Engineer: What surface does the binder cover on this target, a PTS EIIA type-1 domain-containing protein from Erysipelotrichaceae?

Analyst: A patch of strands and loops, rich in methionine and fringed with acidic residues. The structures and binding effects here are all model predictions, so experiments might disagree.

Engineer: The target sequence is: MFKLFKKEKSQNVYSPMNGKYVALENVKDEVFASKMMGDGFAIEPDELKIFAPLNGKVSMVAKTKHAIGITTNDGIELLIHFGLDTVALNGEGMNVLVNEGDEVVRGMQLMEGDANFLKQKQIDVTTMVILMSESKISKRLETDKNVSIDDVIMVCDKK

The starting binder, with two helices and 64 residues, is: QQSESAKEEAIRQLEILAEKIIRFLEHLRDSFSDAETKKAFDRIFARVLRRVRKKRAAILRRLQ

The predicted pose of the binder on its target:
């Protein structure tokens, strides 16, 4: 089991879902794959439940329920975007379990999707985690593989 | 020339992508009403625009 060396100002980012890790550049949507909004990763989920990937505060919940923002006390800002083109669903098939302003701990469930509805609509449920702050990613998973919400996917330095 | 045509195409593709990202961010911003959330979003918007500008400058200086 690997442990990070001494890090005073680093933050582990866990997988928000059980599923398969996908490098962000391989996501089938150039808004994300280009990394112009930020670096990060994606998950092809086994189960349509999203869990907090770190401790923080819910800073944004989209009215269309497809995106949640989390900010840490030390300024790391994450955007979790459920699925591709899911803004067009206008909140259908998605249930957000938290509110803006809520404190969350790693592993707390944030959202769930209606698997039958989303399958019927042929939605790509690949979910992106985007680092929206200017933080550096000092370590990340490099190999496509199955992950769980207990796996660290990337480590962010605060600067 | 060949290198100028490549620069022009790269700029065009960047502009198309930037428009897609701007529309995405506008829609996301419009999906919430809290003032503190909007301030955070404004910082994200500004950061993205700065990245687009830097990428444009890099393309114009040399193809990467």
């Amino acid at each position: 089991m690997f442990k990070l060396f001494k890090k005073e100002k680093s933050q582990n980012v866990y997988s928000p879902m059980n599923g398969k890790y996908v490098a962000l550049e391989n996501v089938k949507d150039e808004v994300f794959a280009s990394k112009m909004m930020g670096d990060g990763f994606a998950i092809e989920p086994d189960e349509l439940k999203i869990f907090a990937p770190l401790n923080g505060k819910v800073s944004m919940v989209a009215k269309t329920k497809h995106a949640i923002g989390i900010t840490t006390n030390d300024g790391i800002e994450l955007l979790i975007h459920f699925g591709l083109d899911t803004v067009a669903l206008n909140g259908e098939g998605m249930n957000v379990l938290v509110n803006e302003g809520d404190e969350v701990v790693r592993g707390m469930q944030l959202m769930e999707g209606d698997a039958n509805f989303l399958k019927q609509k042929q939605i790509d449920v690949t979910t992106m985690v985007i680092l929206m702050s200017e933080s550096k990613i000092s370590k990340r998973l490099e190999t496509d593989k199955n992950v769980s919400i207990d796996d660290v996917i990337m480590v962010c330095d605060k600067k | 020339q060949q290198s100028e045509s490549a620069k022009e195409e790269a700029i065009r593709q960047l502009e198309i992508l930037a428009e897609k990202i701007i529309r995405f961010l506008e829609h996301l911003r419009d999906s919430f009403s809290d003032a503190e959330t909007k301030k955070a979003f404004d910082r994200i918007f500004a950061r993205v625009l700065r990245r687009v500008r830097k990428k444009r400058a890099a393309i114009l200086r040399r193809l990467q």

If it acquires L17->F + F41->I + R47->Q + R51->E, which way does binding move?

Analyst: Sharply downward, by prediction, with no reliable placement. Binder L17 originally touches target E30, R47 pairs with target E134, and R51 hydrogen-bonds to the target M36 backbone, while F41 has no steady partner. Losing the arginines may hurt, but no mutation is isolated.

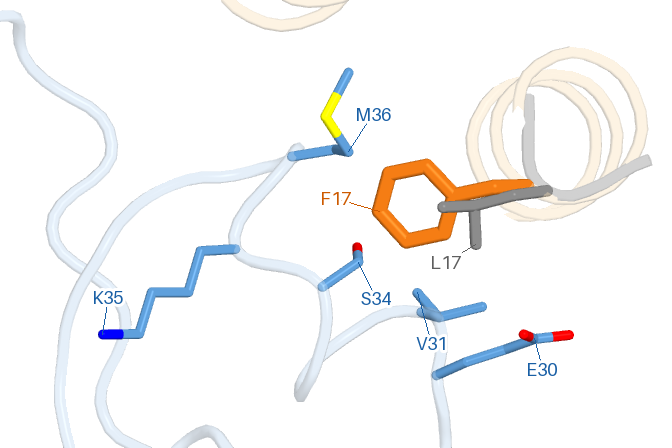
L17->F, overlaid on the earlier pose near target E30, V31 and M36, with the old side chain gray, the new orange and target residues blue. Only one of the repeated predictions is pictured each time, with dashes for its possible hydrogen bonds; the text counts only contacts that most of the models share.

Engineer: How does K55->L stack up against the starting design?

Analyst: Behind it in predicted binding. The lysine, on the second helix, rests against target M36. Leucine might seem to suit methionine, yet the variant has no dependable pose, and the contacts don't explain why.

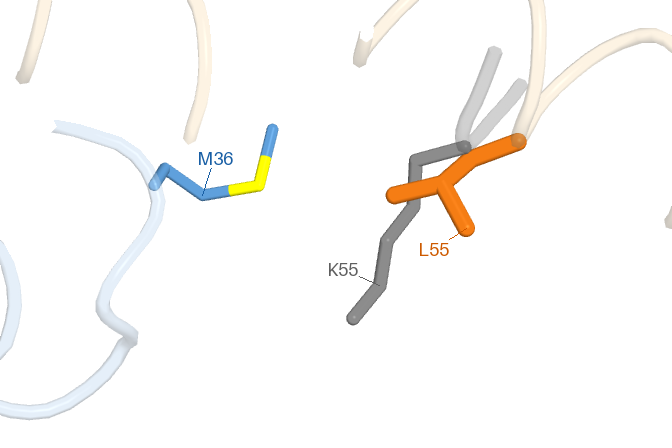
K55->L beside target M36.

Engineer: What would you expect from T37->N + V52->L on that helix?

Analyst: Stronger predicted binding, making this the best design so far. Binder position 37 trades contact with target M60 for hydrogen bonds to target E100 and the S59 backbone, which suit an amide. L52 stays against target M36. Either mutation could be responsible.

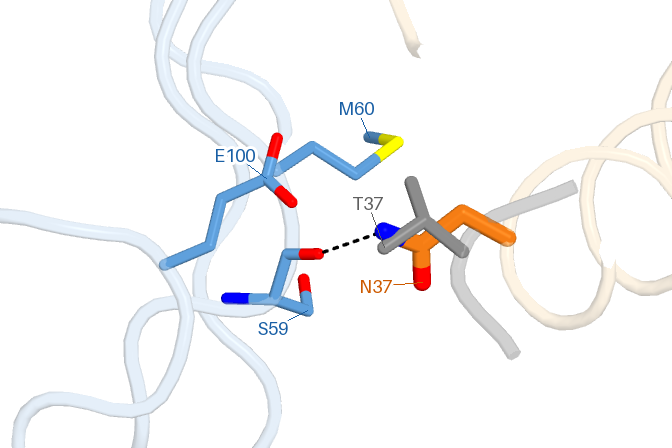
T37->N with target S59, M60 and E100.

Engineer: Up, down or flat for K20->Y, on the first helix?

Analyst: Far down, the model predicts. The lysine's salt bridge to target E30 goes, and no convincing pose emerges. Tyrosine's long, rigid side chain may fit this edge poorly.

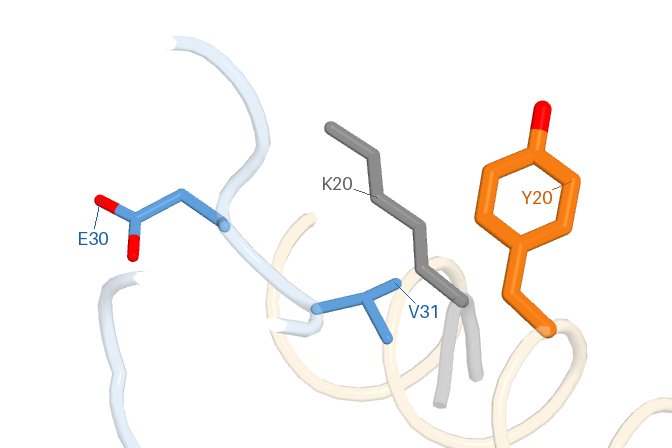
K20->Y near target E30 and V31.

Engineer: Where does binding go with F24->M + L25->G + F32->D + K55->L?

Analyst: Steeply downward in the prediction, without a settled pose. Binder F24 normally meets target F32, M37 and H81, L25 meets target M37, and the binder's own F32 covers target M60 and V61. Stripping nonpolar surface probably hurts, and K55->L is already unfavorable alone.

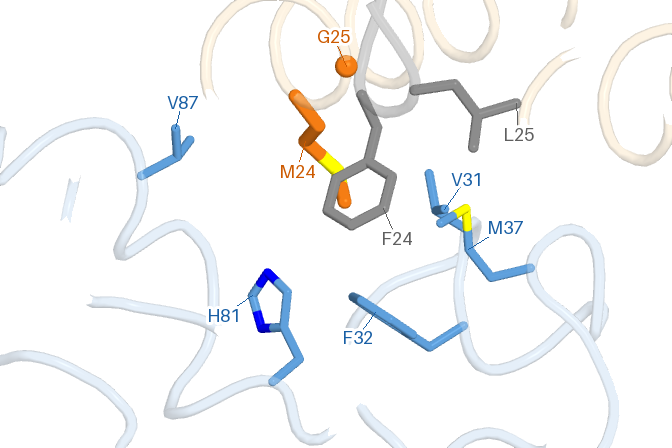
F24->M + L25->G among target V31, F32, M37 and H81.

Engineer: How does F41->W compare with the best design so far?

Analyst: Ahead in predicted binding, so it carries forward. On the second helix, phenylalanine has no steady partner, whereas tryptophan reaches target G69, L79 and M132 and hydrogen-bonds to target S59. Its larger ring probably fills spare room while offering a polar NH.

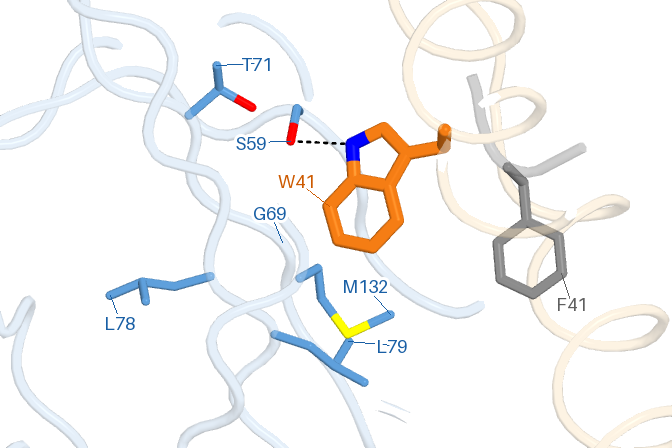
F41->W with target S59, G69, L79 and M132.

Engineer: What should I expect from F32->M + R47->H?

Analyst: Roughly unchanged predicted binding, so neither is kept. Methionine in the binder's loop still covers target M60. Histidine gives up arginine's salt bridge to target E134 and backbone bond to M132, but hydrogen-bonds to E134, perhaps compensating.

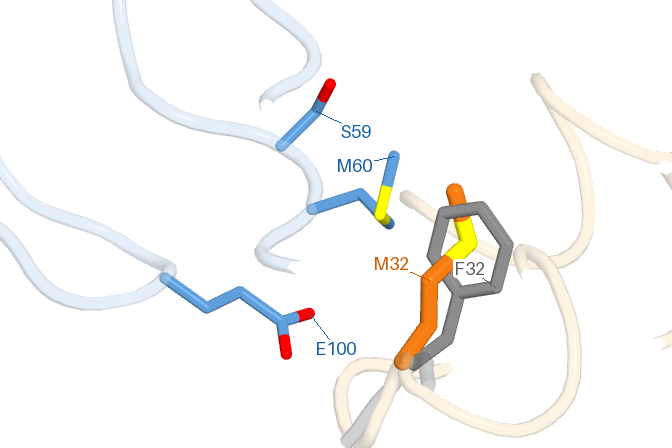
F32->M near target S59, M60 and E100.

Engineer: Is K20->R + L28->F + F32->A + A40->L up, down or flat?

Analyst: Up, by prediction, and it becomes the best design so far. Binder R20 adds salt bridges to target D29 and D85. F28 keeps leucine's contacts with target M60 and L79 and adds A67. A32 only grazes target M60, while L40 reaches target T71 and E77 as alanine hardly can. The credit can't be divided.

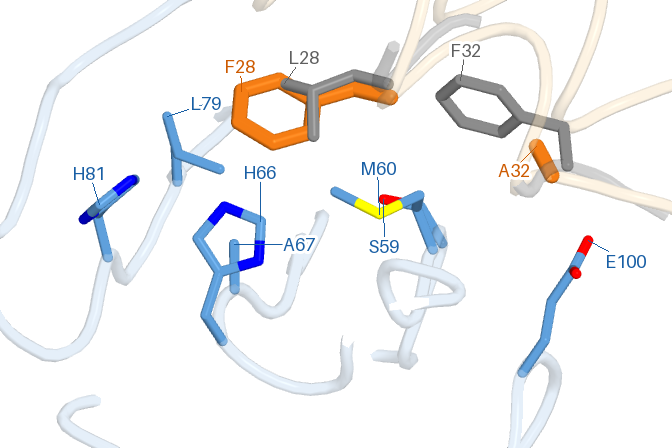
L28->F + F32->A around target M60, A67 and L79.

Engineer: Which way does F28->L + R47->M move binding?

Analyst: Probably nowhere; the prediction stays flat. Binder L28 loses target A67 but holds M60 and L79. M47 replaces salt bridges to target E77 and E134 with side-chain contact against M132 and E134. Neither ring nor charge seems essential, and the design stays as it is.

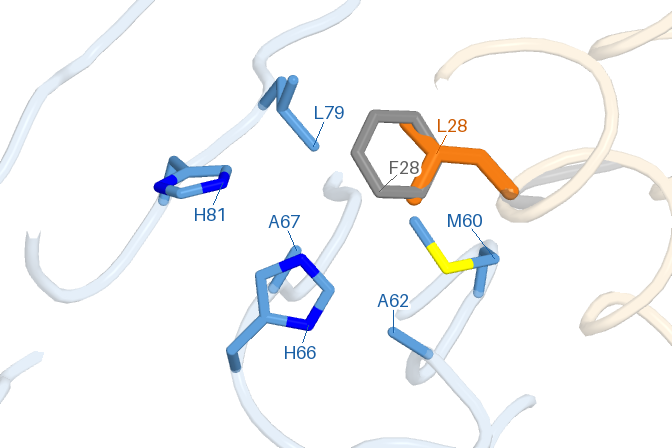
F28->L near target M60, A67 and L79.

Engineer: How does F28->Y + S31->W + N37->S + L52->V stack up?

Analyst: Far behind in predicted binding. Binder Y28 leaves target M60, A67 and L79 to hydrogen-bond with H81, and W31 spreads onto target H66 and A67. S37 still bonds to target E100, and V52 still meets target M36. The bulkier residues may displace the first helix, which loses contacts elsewhere.

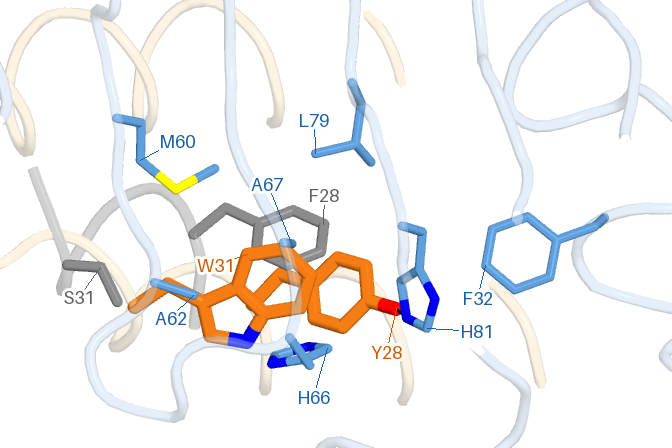
S31->W + F28->Y among target M60, A62, H66 and H81.

Engineer: What would you expect with K55->V?

Analyst: About the same predicted binding, so lysine stays. It now barely reaches target M36, and valine's firmer contact brings no evident gain. Leucine's earlier setback, in a different background, therefore implies no general need for charge here.

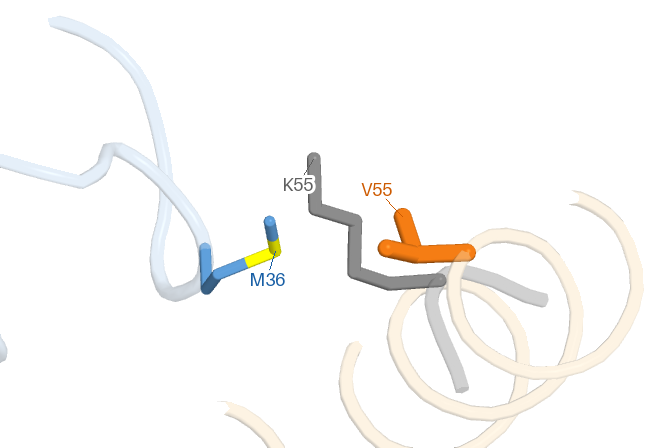
K55->V beside target M36.

Engineer: Up, down or flat for S31->K, at the end of the first helix?

Analyst: Far down, as modelled. Serine nestles against target M60 and A62 and hydrogen-bonds to the K63 backbone. Lysine keeps only a contact with target K63, itself positive, and binder F28 slips off target L79. This spot probably needs something small.

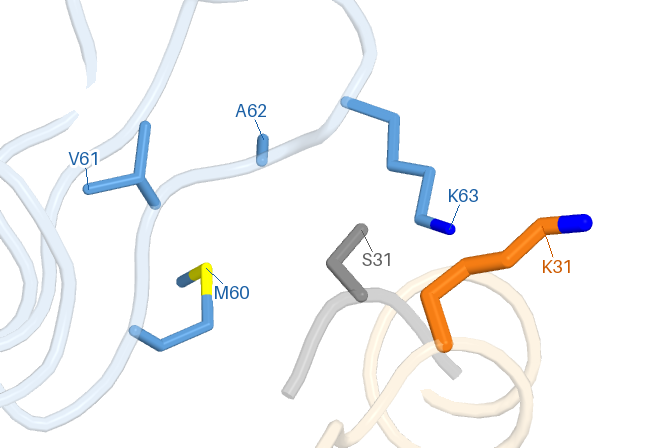
S31->K near target M60, A62 and K63.

Engineer: If the binder acquires H27->D, where does binding head?

Analyst: It is predicted to stay flat, so histidine remains. Aspartate loses the hydrogen bond and contact with target T64 and just brushes V87, suggesting that this first-helix position contributes little.

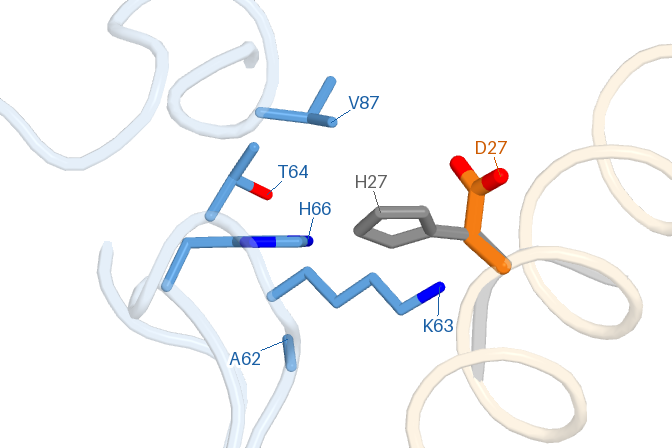
H27->D near target T64 and V87.

Engineer: How does L17->I + R20->W + R51->L + K55->P compare?

Analyst: Far behind, by prediction, with no trustworthy pose. The mutations alter binder L17's contact with target E30 and V31, remove R20's salt bridges and R51's bond to the target M36 backbone, and put proline in a helix. Any could contribute.

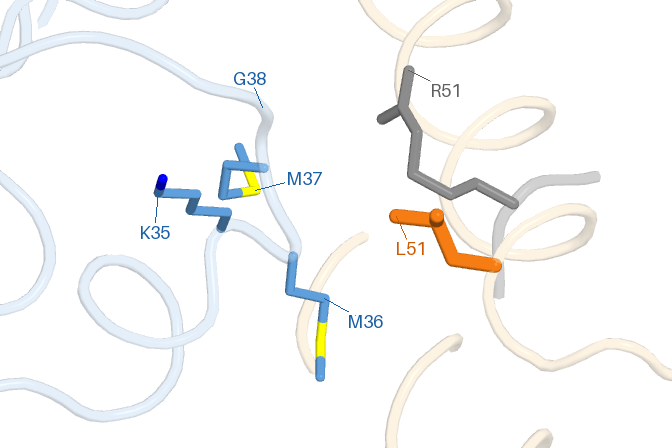
R51->L beside target K35, M36 and M37.

Engineer: What should R50->Y do?

Analyst: Expect roughly unchanged binding, and no change to the design. Neither side chain touches the target steadily from this spot on the second helix, which probably explains the indifference.

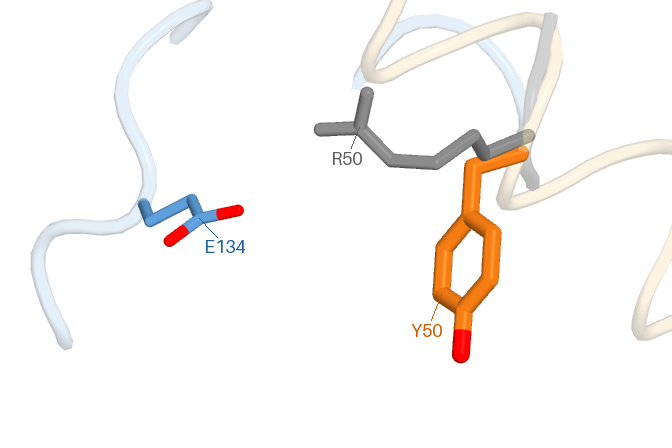
R50->Y with target E134.

Engineer: Is R20->H + D34->N up, down or flat?

Analyst: Flat in the prediction, so neither carries forward. Binder H20 loses the salt bridges to target D29 and D85 and scarcely meets V31. In the loop, N34 keeps the backbone bond to target E100 while removing a like-charge pairing. The effects may cancel, or both may be minor.

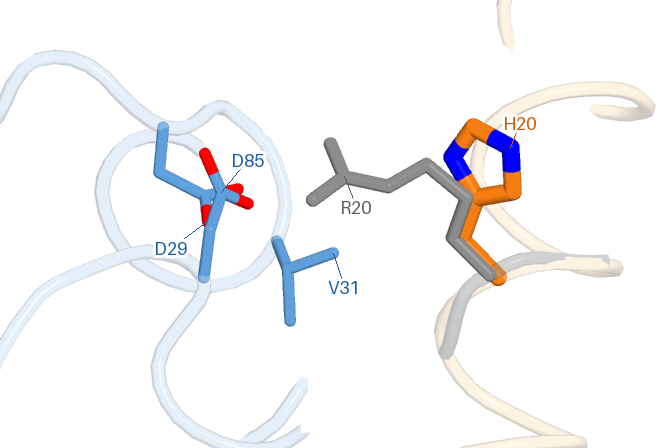
R20->H near target D29, V31 and D85.

Engineer: Which direction for L25->D + R47->K + R50->Q + R51->E?

Analyst: Strongly downward, the model says, and the pose is uncertain. Binder positions 47 and 50 tolerate other substitutions, so suspicion falls on the new acids. D25 replaces a leucine against nonpolar target M37, and E51 cannot donate arginine's bond to the target M36 backbone.

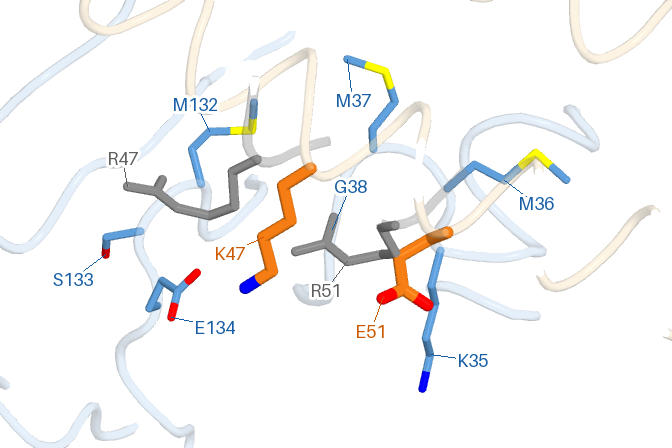
R47->K + R51->E near target M36, M132 and E134.

Engineer: How does L25->F + S33->Y stack up?

Analyst: Far behind on predicted binding. Binder F25 keeps target M37 and adds M132, but Y33 loses the loop serine's hydrogen bonds to target E100, and binder F24 leaves target V31. Crowding or the lost bonds could be responsible.

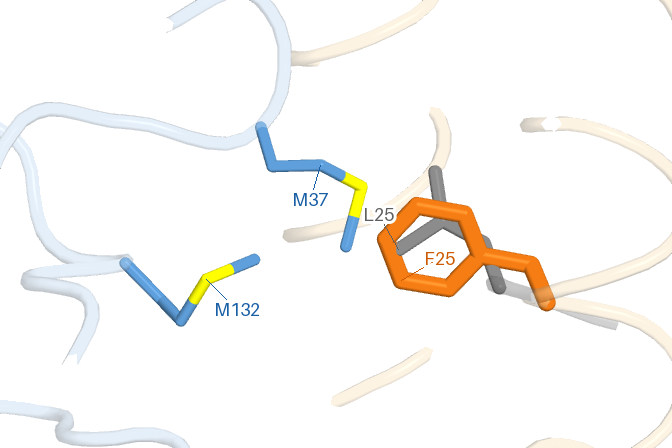
L25->F beside target M37 and M132.

Engineer: What would you expect from R47->F?

Analyst: Much the same predicted binding, so arginine stays. The ring lies against target M132, S133 and E134, giving up the salt bridges to E77 and E134 and the M132 backbone bond. Surface contact apparently serves as well as charge here.

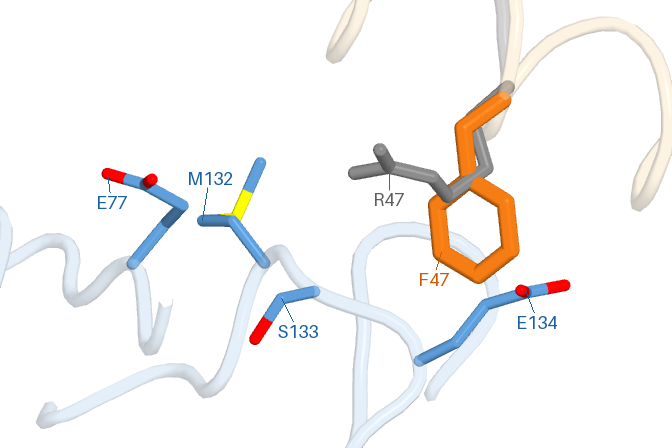
R47->F with target E77, M132, S133 and E134.

Engineer: Which design comes out best overall?

Analyst: The one carrying K20->R + L28->F + F32->A + T37->N + A40->L + F41->W + V52->L. It is predicted to bind far better than the start, with a confidently modelled interface.

Its sequence is: QQSESAKEEAIRQLEILAERIIRFLEHFRDSASDAENKKLWDRIFARVLRRLRKKRAAILRRLQ

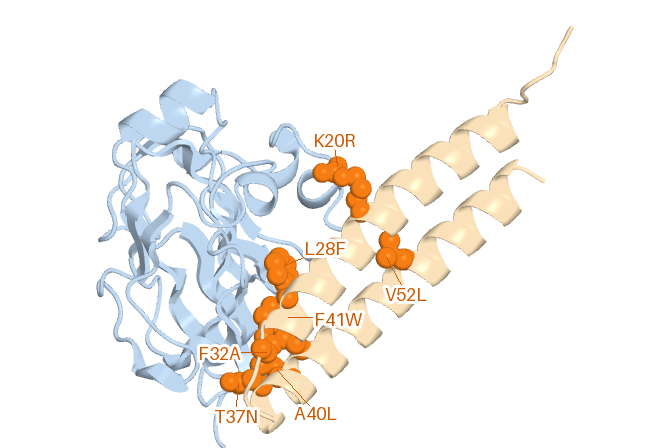
The final complex, with the target pale blue, the binder pale orange and side chains differing from the start as orange spheres.

Engineer: So what does this target want from a binder?

Analyst: The predictions favor a nonpolar center. Binder I21, F24, L25 and L52 cover the target's V31, F32, M36 and M37 patch, and phenylalanine or leucine at 28 covers target M60 and L79. Tryptophan at 41 is the one improvement shown in isolation.

Around that center, they favor a small serine at binder 31, hydrogen bonders at 33 and 37 facing target E100, and arginine at 51 for the target M36 backbone, though the evidence for 33, 37 and 51 comes only from combined mutations. Lysine or arginine suits binder 20, with histidine apparently tolerated, while 27, 47 and 50 accept quite different side chains.

They argue against tyrosine at 20, lysine at 31 and, at least in the starting design, leucine at 55. Less certainly, they disfavor large rings at 20, 31 or 33, acids at 25 or 51, and thinning the nonpolar center.